A tryptophan on a short strand, near a loop carrying both positive and negative charges, marks the site of interest on a DUF7344 domain-containing protein from Halobacteria. The binder is a 117-residue nanobody. All structures and binding outcomes here come from computation, and none has been measured.

Target sequence: MRETERASAVRTADVTPSLDRVFDLLSDRRRRYALYYLNDRGDGVATVGELTDHIAALESREDSTGGESASTGGPETESERKEGIRTELRHVHLPKLAEIGVVEHDQRSDTVRYWSQPSLEEWLEHAEHKEL

Starting nanobody: QLQLVESGGGLVQAGGSMRLSCAASGSSDYYIMGWHRQAPGKQRELVAAIRRRKTTYDDSVKGRFTISRDNTKNTVYLQMNSLKVEDTAVYYCARRGQNPGDNSEYWGQGTQVTVSS

This is the structural model for those sequences.
């Protein structure tokens, strides 16, 4: 019931983000990594766990720019890193993306639905090409 | 007006192949299109989805089924190979709404696929 009411409150004409909003959304590395994963999904759906795993894997590759796979066993374990990513997604990134209509986070199933935004995707795909 | 028209279902022997088609007039490749199936007594489940060139498959069909789109014909296909009796179901073409708040899913009439052993 409340999902329908909340969905009705989001104006479709207002879901096209300005360029300033696009760059704000793309300003955070973990937020970009989450968006890359969602944009690569044919159904535009992922769990918070899948997003967490994807972000962790990308961060591991960056940590190994010195020539090998990074262990997370230094000052931060892999489990601690994932918990930090999960917390940041739930409290920072997903709320920010939901506020402007890029995602919907279903708390019950812990799933995230991505809503295709052609202008955002254009910049996102360019960013992905340059960063990854 | 959006219309989704499925075709291509029928009876096929286990191990066989079949291709389903969904005519989806008025849908750009930014819309998420998908095939769902519903076996008797079960909930409808996603089989495969496509947006632009990105695809997602249920684990039970990976490597056997391929979803594709021909934008010049406004048609989405599901190529089903190595069919099993467990694939027997009514298959529905679907399109997800474009934006949050549009939780509408647009469904075709469904087409029966029956795989005999």
């Amino acid at each position: 019931m409340r999902e329908t009411e909340r969905a009705s409150a989001v104006r479709t004409a207002d879901v096209t983000p300005s360029l300033d909003r696009v760059f704000d959304l793309l300003s955070d590395r973990r937020r970009r990594y989450a968006l890359y994963y969602l944009n690569d999904r044919g159904d535009g759906v992922a769990t918070v766990g899948e997003l967490t795993d994807h972000i962790a894997a990308l961060e591991s590759r960056e940590d190994s720019t010195g020539g090998e796979s990074a262990s997370t066993g230094g000052p931060e374990t892999e489990s601690e890193r994932k918990e930090g990513i999960r917390t940041e997604l739930r409290h920072v990134h997903l709320p920010k993306l939901a506020e402007i209509g890029v995602v919907e986070h279903d708390q019950r199933s812990d799933t995230v639905r991505y809503w295709s935004q052609p202008s955002l995707e254009e910049w996102l795909e360019h960013a992905e090409h340059k960063e990854l | 007006q959006l219309q989704l028209v499925e075709s291509g279902g029928g009876l096929v022997q286990a191990g066989g192949s079949m291709r389903l088609s969904c005519a989806a007039s008025g849908s750009s490749d930014y819309y998420i299109m998908g095939w769902h199936r519903q076996a008797p007594g079960k909930q409808r489940e996603l089989v495969a989805a496509i947006r632009r060139r990105k695809t997602t498959y249920d684990d039970s069909v990976k490597g056997r089924f391929t979803i594709s789109r021909d934008n010049t014909k406004n048609t989405v296909y599901l190529q089903m190979n190595s069919l099993k009796v467990e694939d027997t179901a009514v298959y529905y073409c679907a399109r997800r709404g474009q934006n949050p708040g549009d939780n509408s899913e647009y469904w075709g009439q469904g087409t029966q696929v029956t795989v005999s052993s």

Numbering runs sequentially along each chain, without an antibody scheme. Each trial mutates the reference, the best nanobody so far. Initially that is the starting design, which cannot be placed on the target with confidence.

Q: What does p.Gly97Tyr do to predicted affinity for the target?

A: It lowers it. Neither glycine nor tyrosine at this CDR3 position yields a reliable pose, so contacts cannot explain the drop.

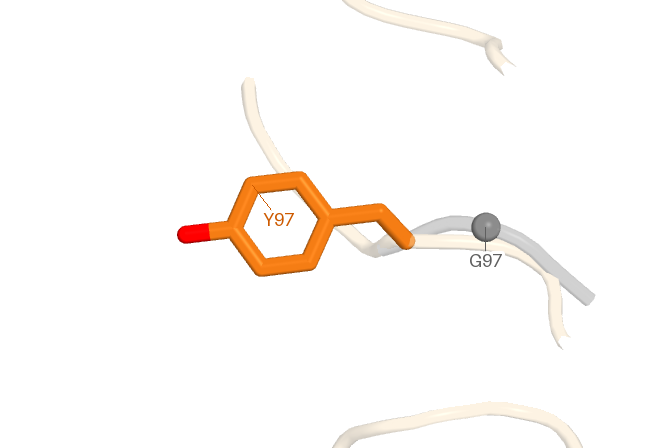
Close-up of p.Gly97Tyr, with the old side chain gray and the new one orange; target residues, blue in these views, are too distant to appear here. In every panel, a dashed line is a polar contact in that particular model; the description keeps to bonds found in a majority of the models.

Q: True or false: would p.Arg96Lys outperform the reference in modelled binding?

A: False, it is predicted to underperform. This CDR3 mutation keeps the positive charge but trades a guanidinium group for an amine. The pose stays uncertain, leaving the cause open.

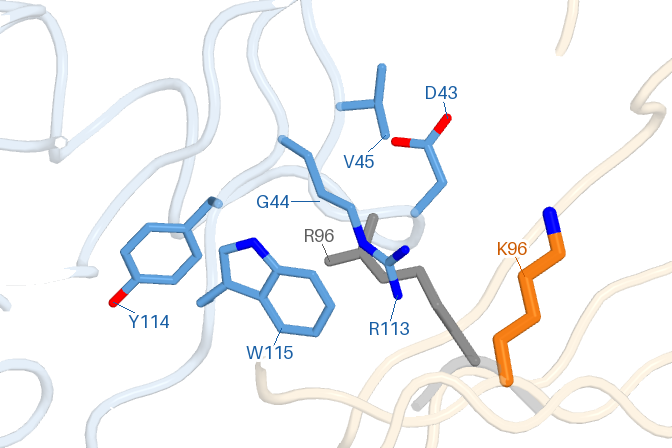
The p.Arg96Lys site, with target Asp43, Val45, Arg113 and Trp115.

Q: How should p.Gly97Val rank against the reference in predicted binding?

A: Below it. Branched valine may restrict a CDR3 backbone that glycine leaves flexible, though neither version has a dependable pose to support that inference.

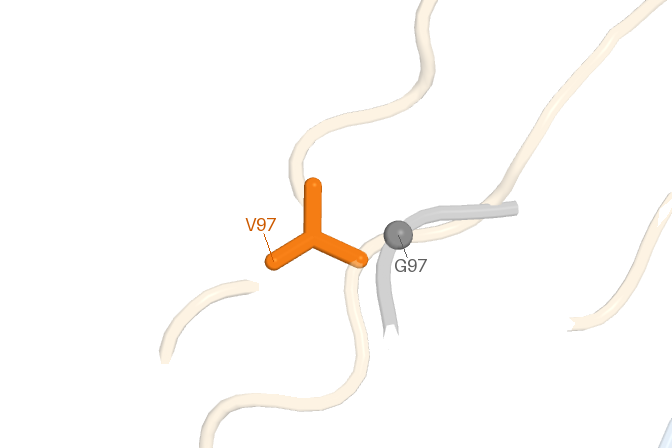
The p.Gly97Val site, with no target residue near enough to draw.

Q: Does p.Ala49Arg gain or lose affinity compared with the reference?

A: It loses predicted affinity. A small CDR2 side chain becomes long and charged, and the nanobody's placement remains unresolved. The starting design is still the reference.

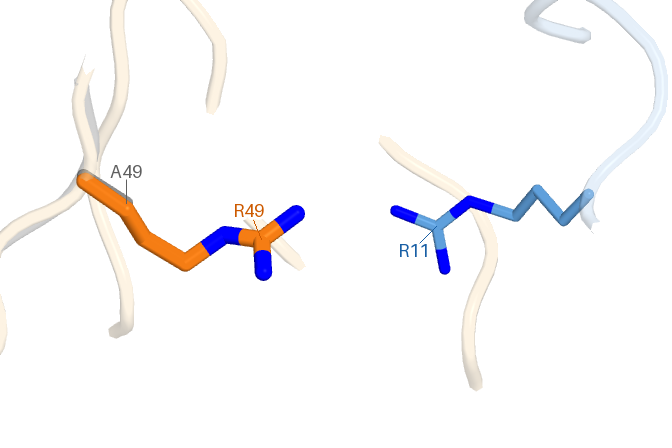
View of p.Ala49Arg with target Arg11, the old binder laid onto the new pose.

Q: What does p.Tyr30Gly do to predicted affinity?

A: It raises it greatly, and this variant becomes the reference. The nanobody now adopts a defined pose, yet Gly30 in CDR1 makes no consistent contact with the target. The benefit seems indirect: the tyrosine may obstruct docking or favor an unsuitable loop shape.

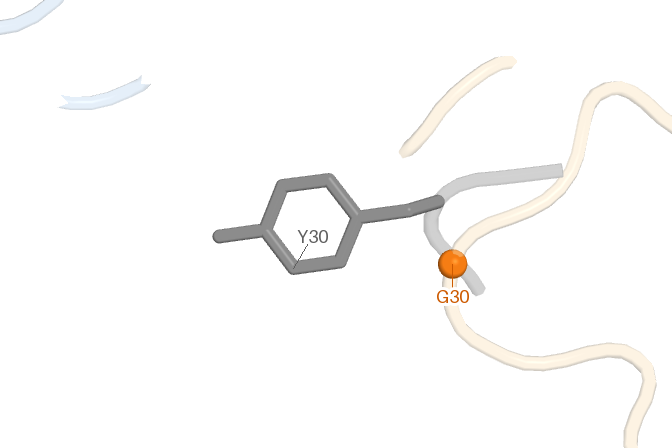
View of p.Tyr30Gly, the old binder laid onto the new pose, with no target residue within drawing range.

Q: True or false: would p.Asp102Gly outperform the reference in modelled binding?

A: False, it is predicted to do far worse. Asp102 in CDR3 only grazes target Arg113 and Trp115, but with glycine the pose becomes unreliable. The aspartate may matter through its charge near the arginine, or by shaping the loop.

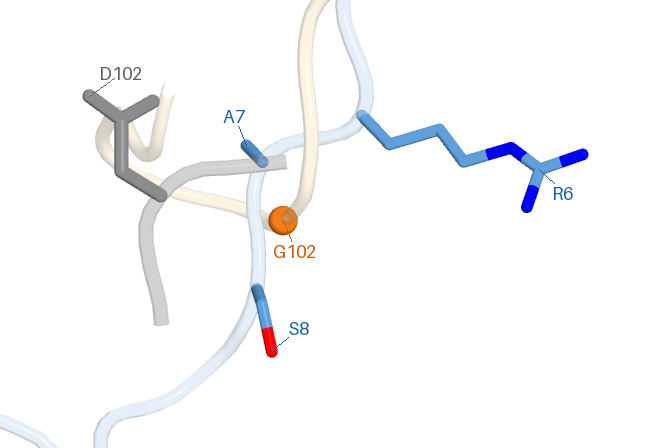
The p.Asp102Gly variant laid onto the earlier design's pose, with target Arg6, Ala7 and Ser8.

Q: Where should p.Asp102Glu rank against the reference in predicted binding?

A: Far below it. Glutamate keeps the charge and adds a methylene, yet the light contacts with target Arg113 and Trp115 again give way to an uncertain pose. Charge alone is therefore insufficient, and aspartate's shorter geometry probably matters.

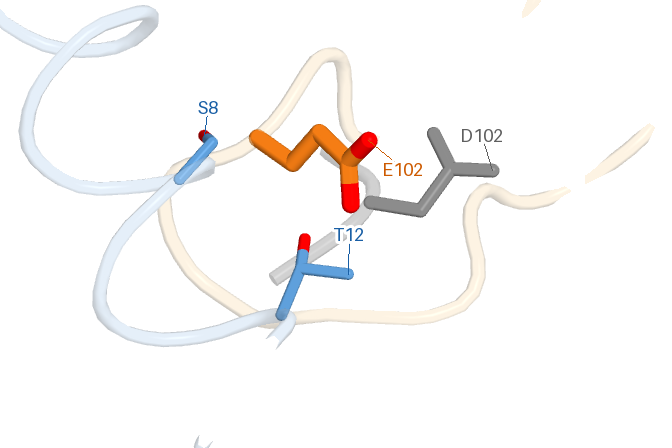
The p.Asp102Glu site, with target Ser8 and Thr12.

Q: Does p.Thr56Lys gain or lose affinity relative to the reference?

A: It loses a great deal of predicted affinity. Thr56 in CDR2 rests against target Arg41 and Gly42 and hydrogen-bonds to the Gly42 backbone. Lysine lies against target Arg41 and Asp43 and forms a salt bridge with the latter, but gives up the backbone bond and brings its positive charge near the arginine's. Binder Leu46 also loses contact with Asp43. The new bridge apparently cannot repay these costs.

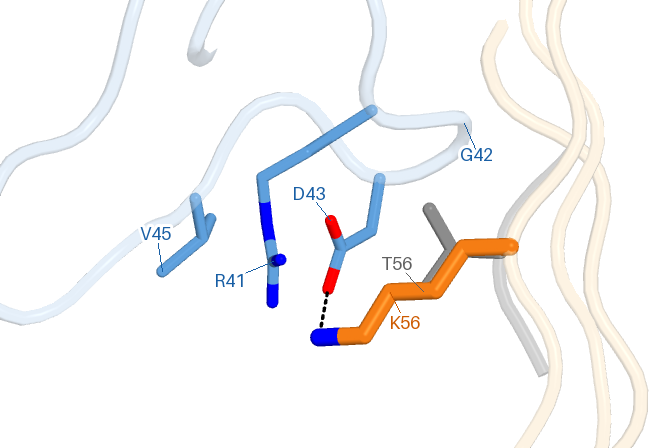
The p.Thr56Lys site, with target Arg41, Gly42, Asp43 and Val45.

Q: What does p.Gly97Leu do to computed affinity?

A: It lowers it sharply. In the reference, the backbone of binder Gly97 hydrogen-bonds to target Arg113, whereas leucine leaves no trustworthy pose. A side chain here may crowd the loop or distort the conformation that makes this bond.

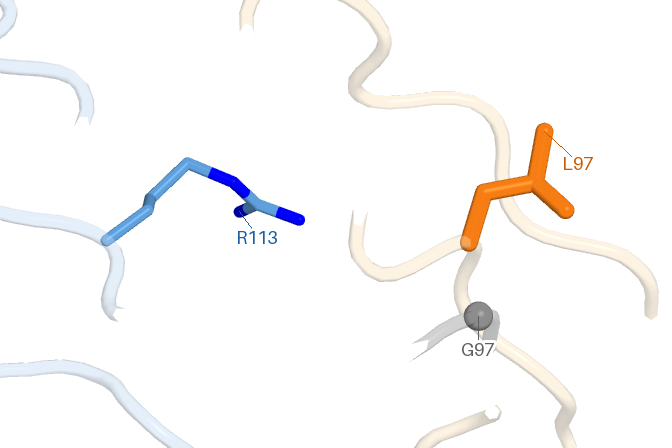
The p.Gly97Leu site, with target Arg113.

Q: True or false: would p.Lys54Asn outperform the reference in modelled binding?

A: False, it is predicted to fall far short. Lys54 in CDR2 lies against target Asp40 and forms a salt bridge with it. With asparagine, the nanobody has no settled placement, plausibly because this side chain lacks both lysine's reach and its charge.

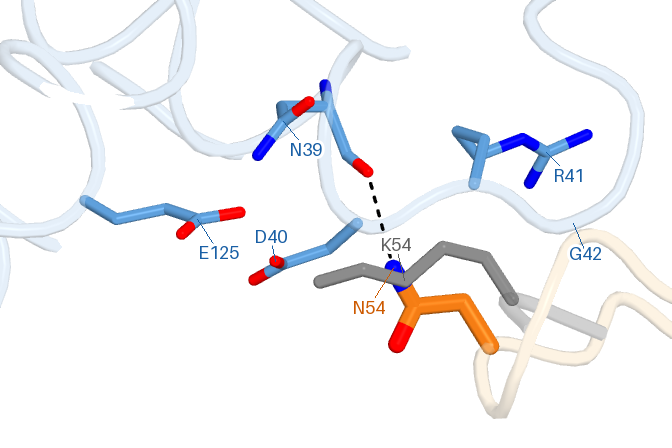
The p.Lys54Asn site, with target Asn39 through Gly42 and Glu125.

Q: How should p.Gly97Tyr, now on the Gly30 background, rank against the reference?

A: Far below it in predicted binding. The pose in which binder Gly97 bonds to target Arg113 gives way to an uncertain one. Tyrosine, valine and leucine all trail glycine, suggesting a need for its small size or backbone freedom.

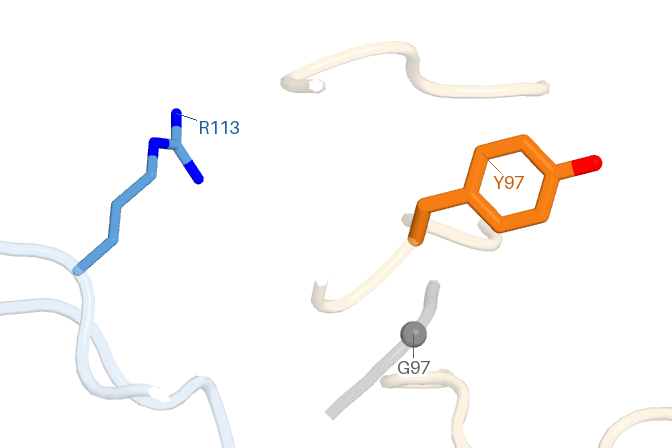
The p.Gly97Tyr site, with target Arg113.

Q: Does p.Lys54His gain or lose affinity compared with the reference?

A: It loses predicted affinity. Histidine contacts target Asn39 and Asp40, hydrogen-bonding to Asp40 and the Asn39 backbone, but the salt bridge is gone. Elsewhere, binder Arg53 gains a salt bridge with target Glu125, while binder Arg51 loses hydrogen bonds to target Arg41, Gly42 and Ser116. The new polar contacts may partly compensate, which would explain a milder loss than with asparagine.

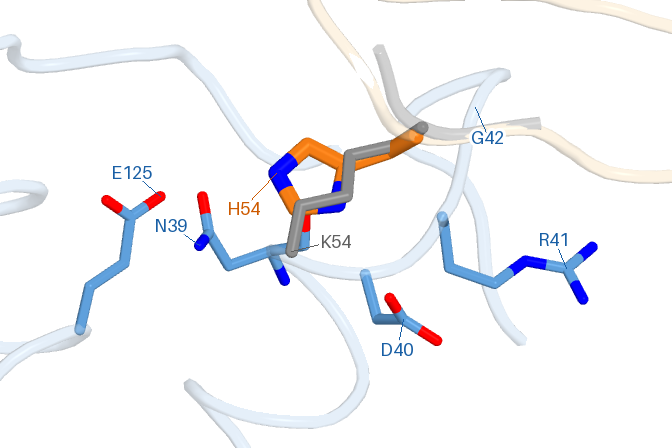
The p.Lys54His site, with target Asn39 through Gly42 and Glu125.

Q: What does p.Asn103Arg do to predicted affinity?

A: It leaves it about unchanged, and the reference stays. Either residue at this CDR3 position leans on target Trp115. Arginine adds a salt bridge with target Glu104, and binder Lys54 gains contact with target Asn39. However, Lys54 loses its bridge to Asp40, and binder Arg51 loses its contact with target Tyr114 and its bond to Ser116. The gains and losses seem to cancel.

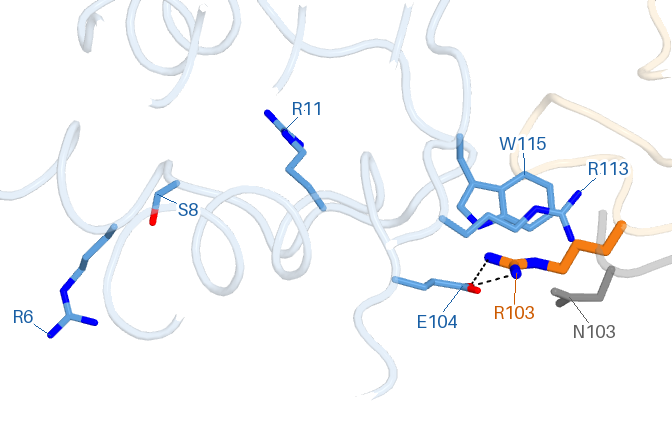
The p.Asn103Arg site, with target Arg11, Glu104, Arg113 and Trp115.

Q: True or false: would p.Asn99Tyr outperform the reference in modelled binding?

A: True, it is predicted to do better, and it becomes the reference. Asn99 in CDR3 merely brushes target Trp115 and Ser116. Tyrosine settles against target Ser116 and Pro118, and binder Pro100 gains contact with target Val15. Aromatic rings pair well with proline, so fuller packing is a likely reason.

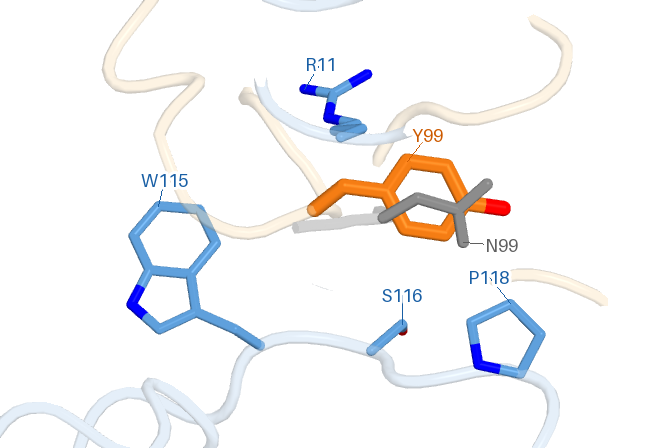
The p.Asn99Tyr site, with target Arg11, Trp115, Ser116 and Pro118.

Q: How should p.Arg53Asp rank against the reference in predicted binding?

A: Above it, so the mutation is carried forward. Neither residue at this CDR2 position holds a lasting contact with the target, so contacts do not explain the gain. Reversing the charge might ease repulsion among the binder's neighboring Arg51, Arg52 and Lys54.

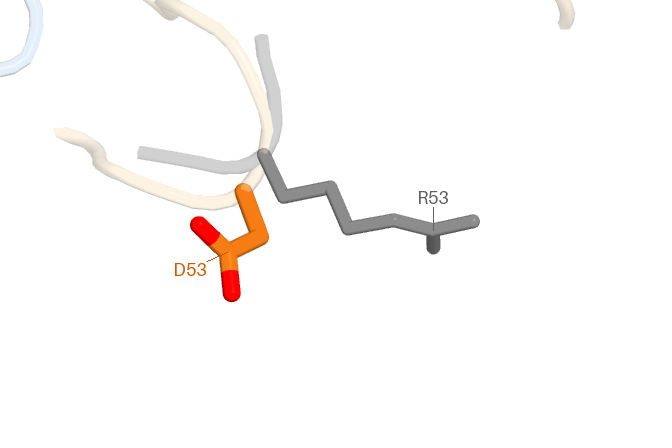
The p.Arg53Asp site, with no target residue close enough to show.

Q: Does p.Lys54Leu gain or lose affinity relative to the reference?

A: It loses predicted affinity by a wide margin. Leucine still touches target Asp40 but cannot form the salt bridge, and binder Arg51 loses its packing against target Asn39 and its bond to Ser116. As with asparagine and histidine, the result suggests that this spot favors a long, positively charged side chain.

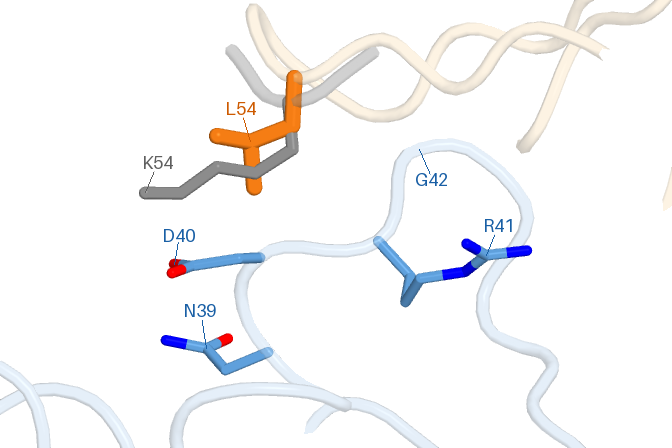
The p.Lys54Leu site, with target Asn39 through Gly42.

The best design overall is p.Tyr30Gly + p.Arg53Asp + p.Asn99Tyr. Its predicted binding is far better than the starting design's, and its interface is modelled with confidence.

Final nanobody: QLQLVESGGGLVQAGGSMRLSCAASGSSDGYIMGWHRQAPGKQRELVAAIRRDKTTYDDSVKGRFTISRDNTKNTVYLQMNSLKVEDTAVYYCARRGQYPGDNSEYWGQGTQVTVSS

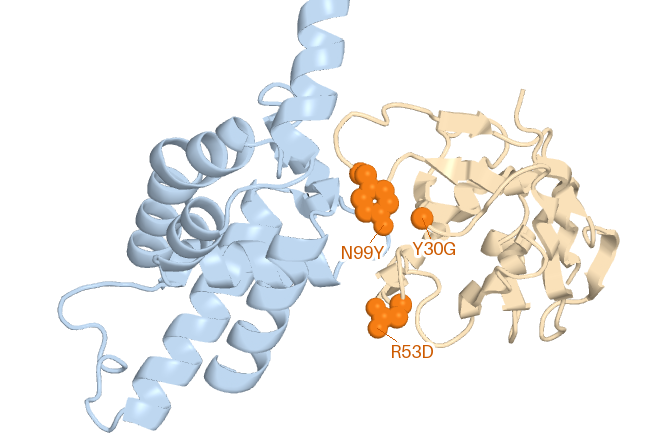
The whole final complex, with the target pale blue, the binder pale orange and the side chains that differ from the start as orange spheres.

For this target, the predictions favor a polar CDR2 fitted to the stretch from Asn39 to Asp43. Binder Lys54 supplies a positive charge for target Asp40, and small, polar Thr56 bonds to the target's Gly42 backbone. Binder Arg51 hydrogen-bonds to target Asn39, Arg41, Gly42 and Ser116 and pairs with Glu121, while binder Arg52 forms salt bridges with the helix residues Glu121 and Glu125 on the target. Binder Ile32, Leu46 and Ala49 sit against target Asp43. The roles of Arg51, Arg52, Ile32 and Leu46 rest on the modelled structure alone, since no trial varies them.

In CDR3, the predictions favor Gly97 with its backbone bond to target Arg113, an aromatic ring at 99 against target Ser116 and Pro118, and aspartate at 102. Binder Gln98 adds a backbone bond to Ser116, and binder Pro100 lies against the target's Trp115. Away from direct contact, the binder fares better with glycine at 30 and aspartate at 53.

The predictions disfavor tyrosine at binder position 30, bulk at 97, a largely uncharged residue at 54, lysine at 56, and even the conservative glutamate at 102. Arginine at 49 and lysine at 96 also rank poorly, although both are tested only where the pose is uncertain. A new salt bridge is not expected to help by itself when it comes at the expense of existing hydrogen bonds and packing.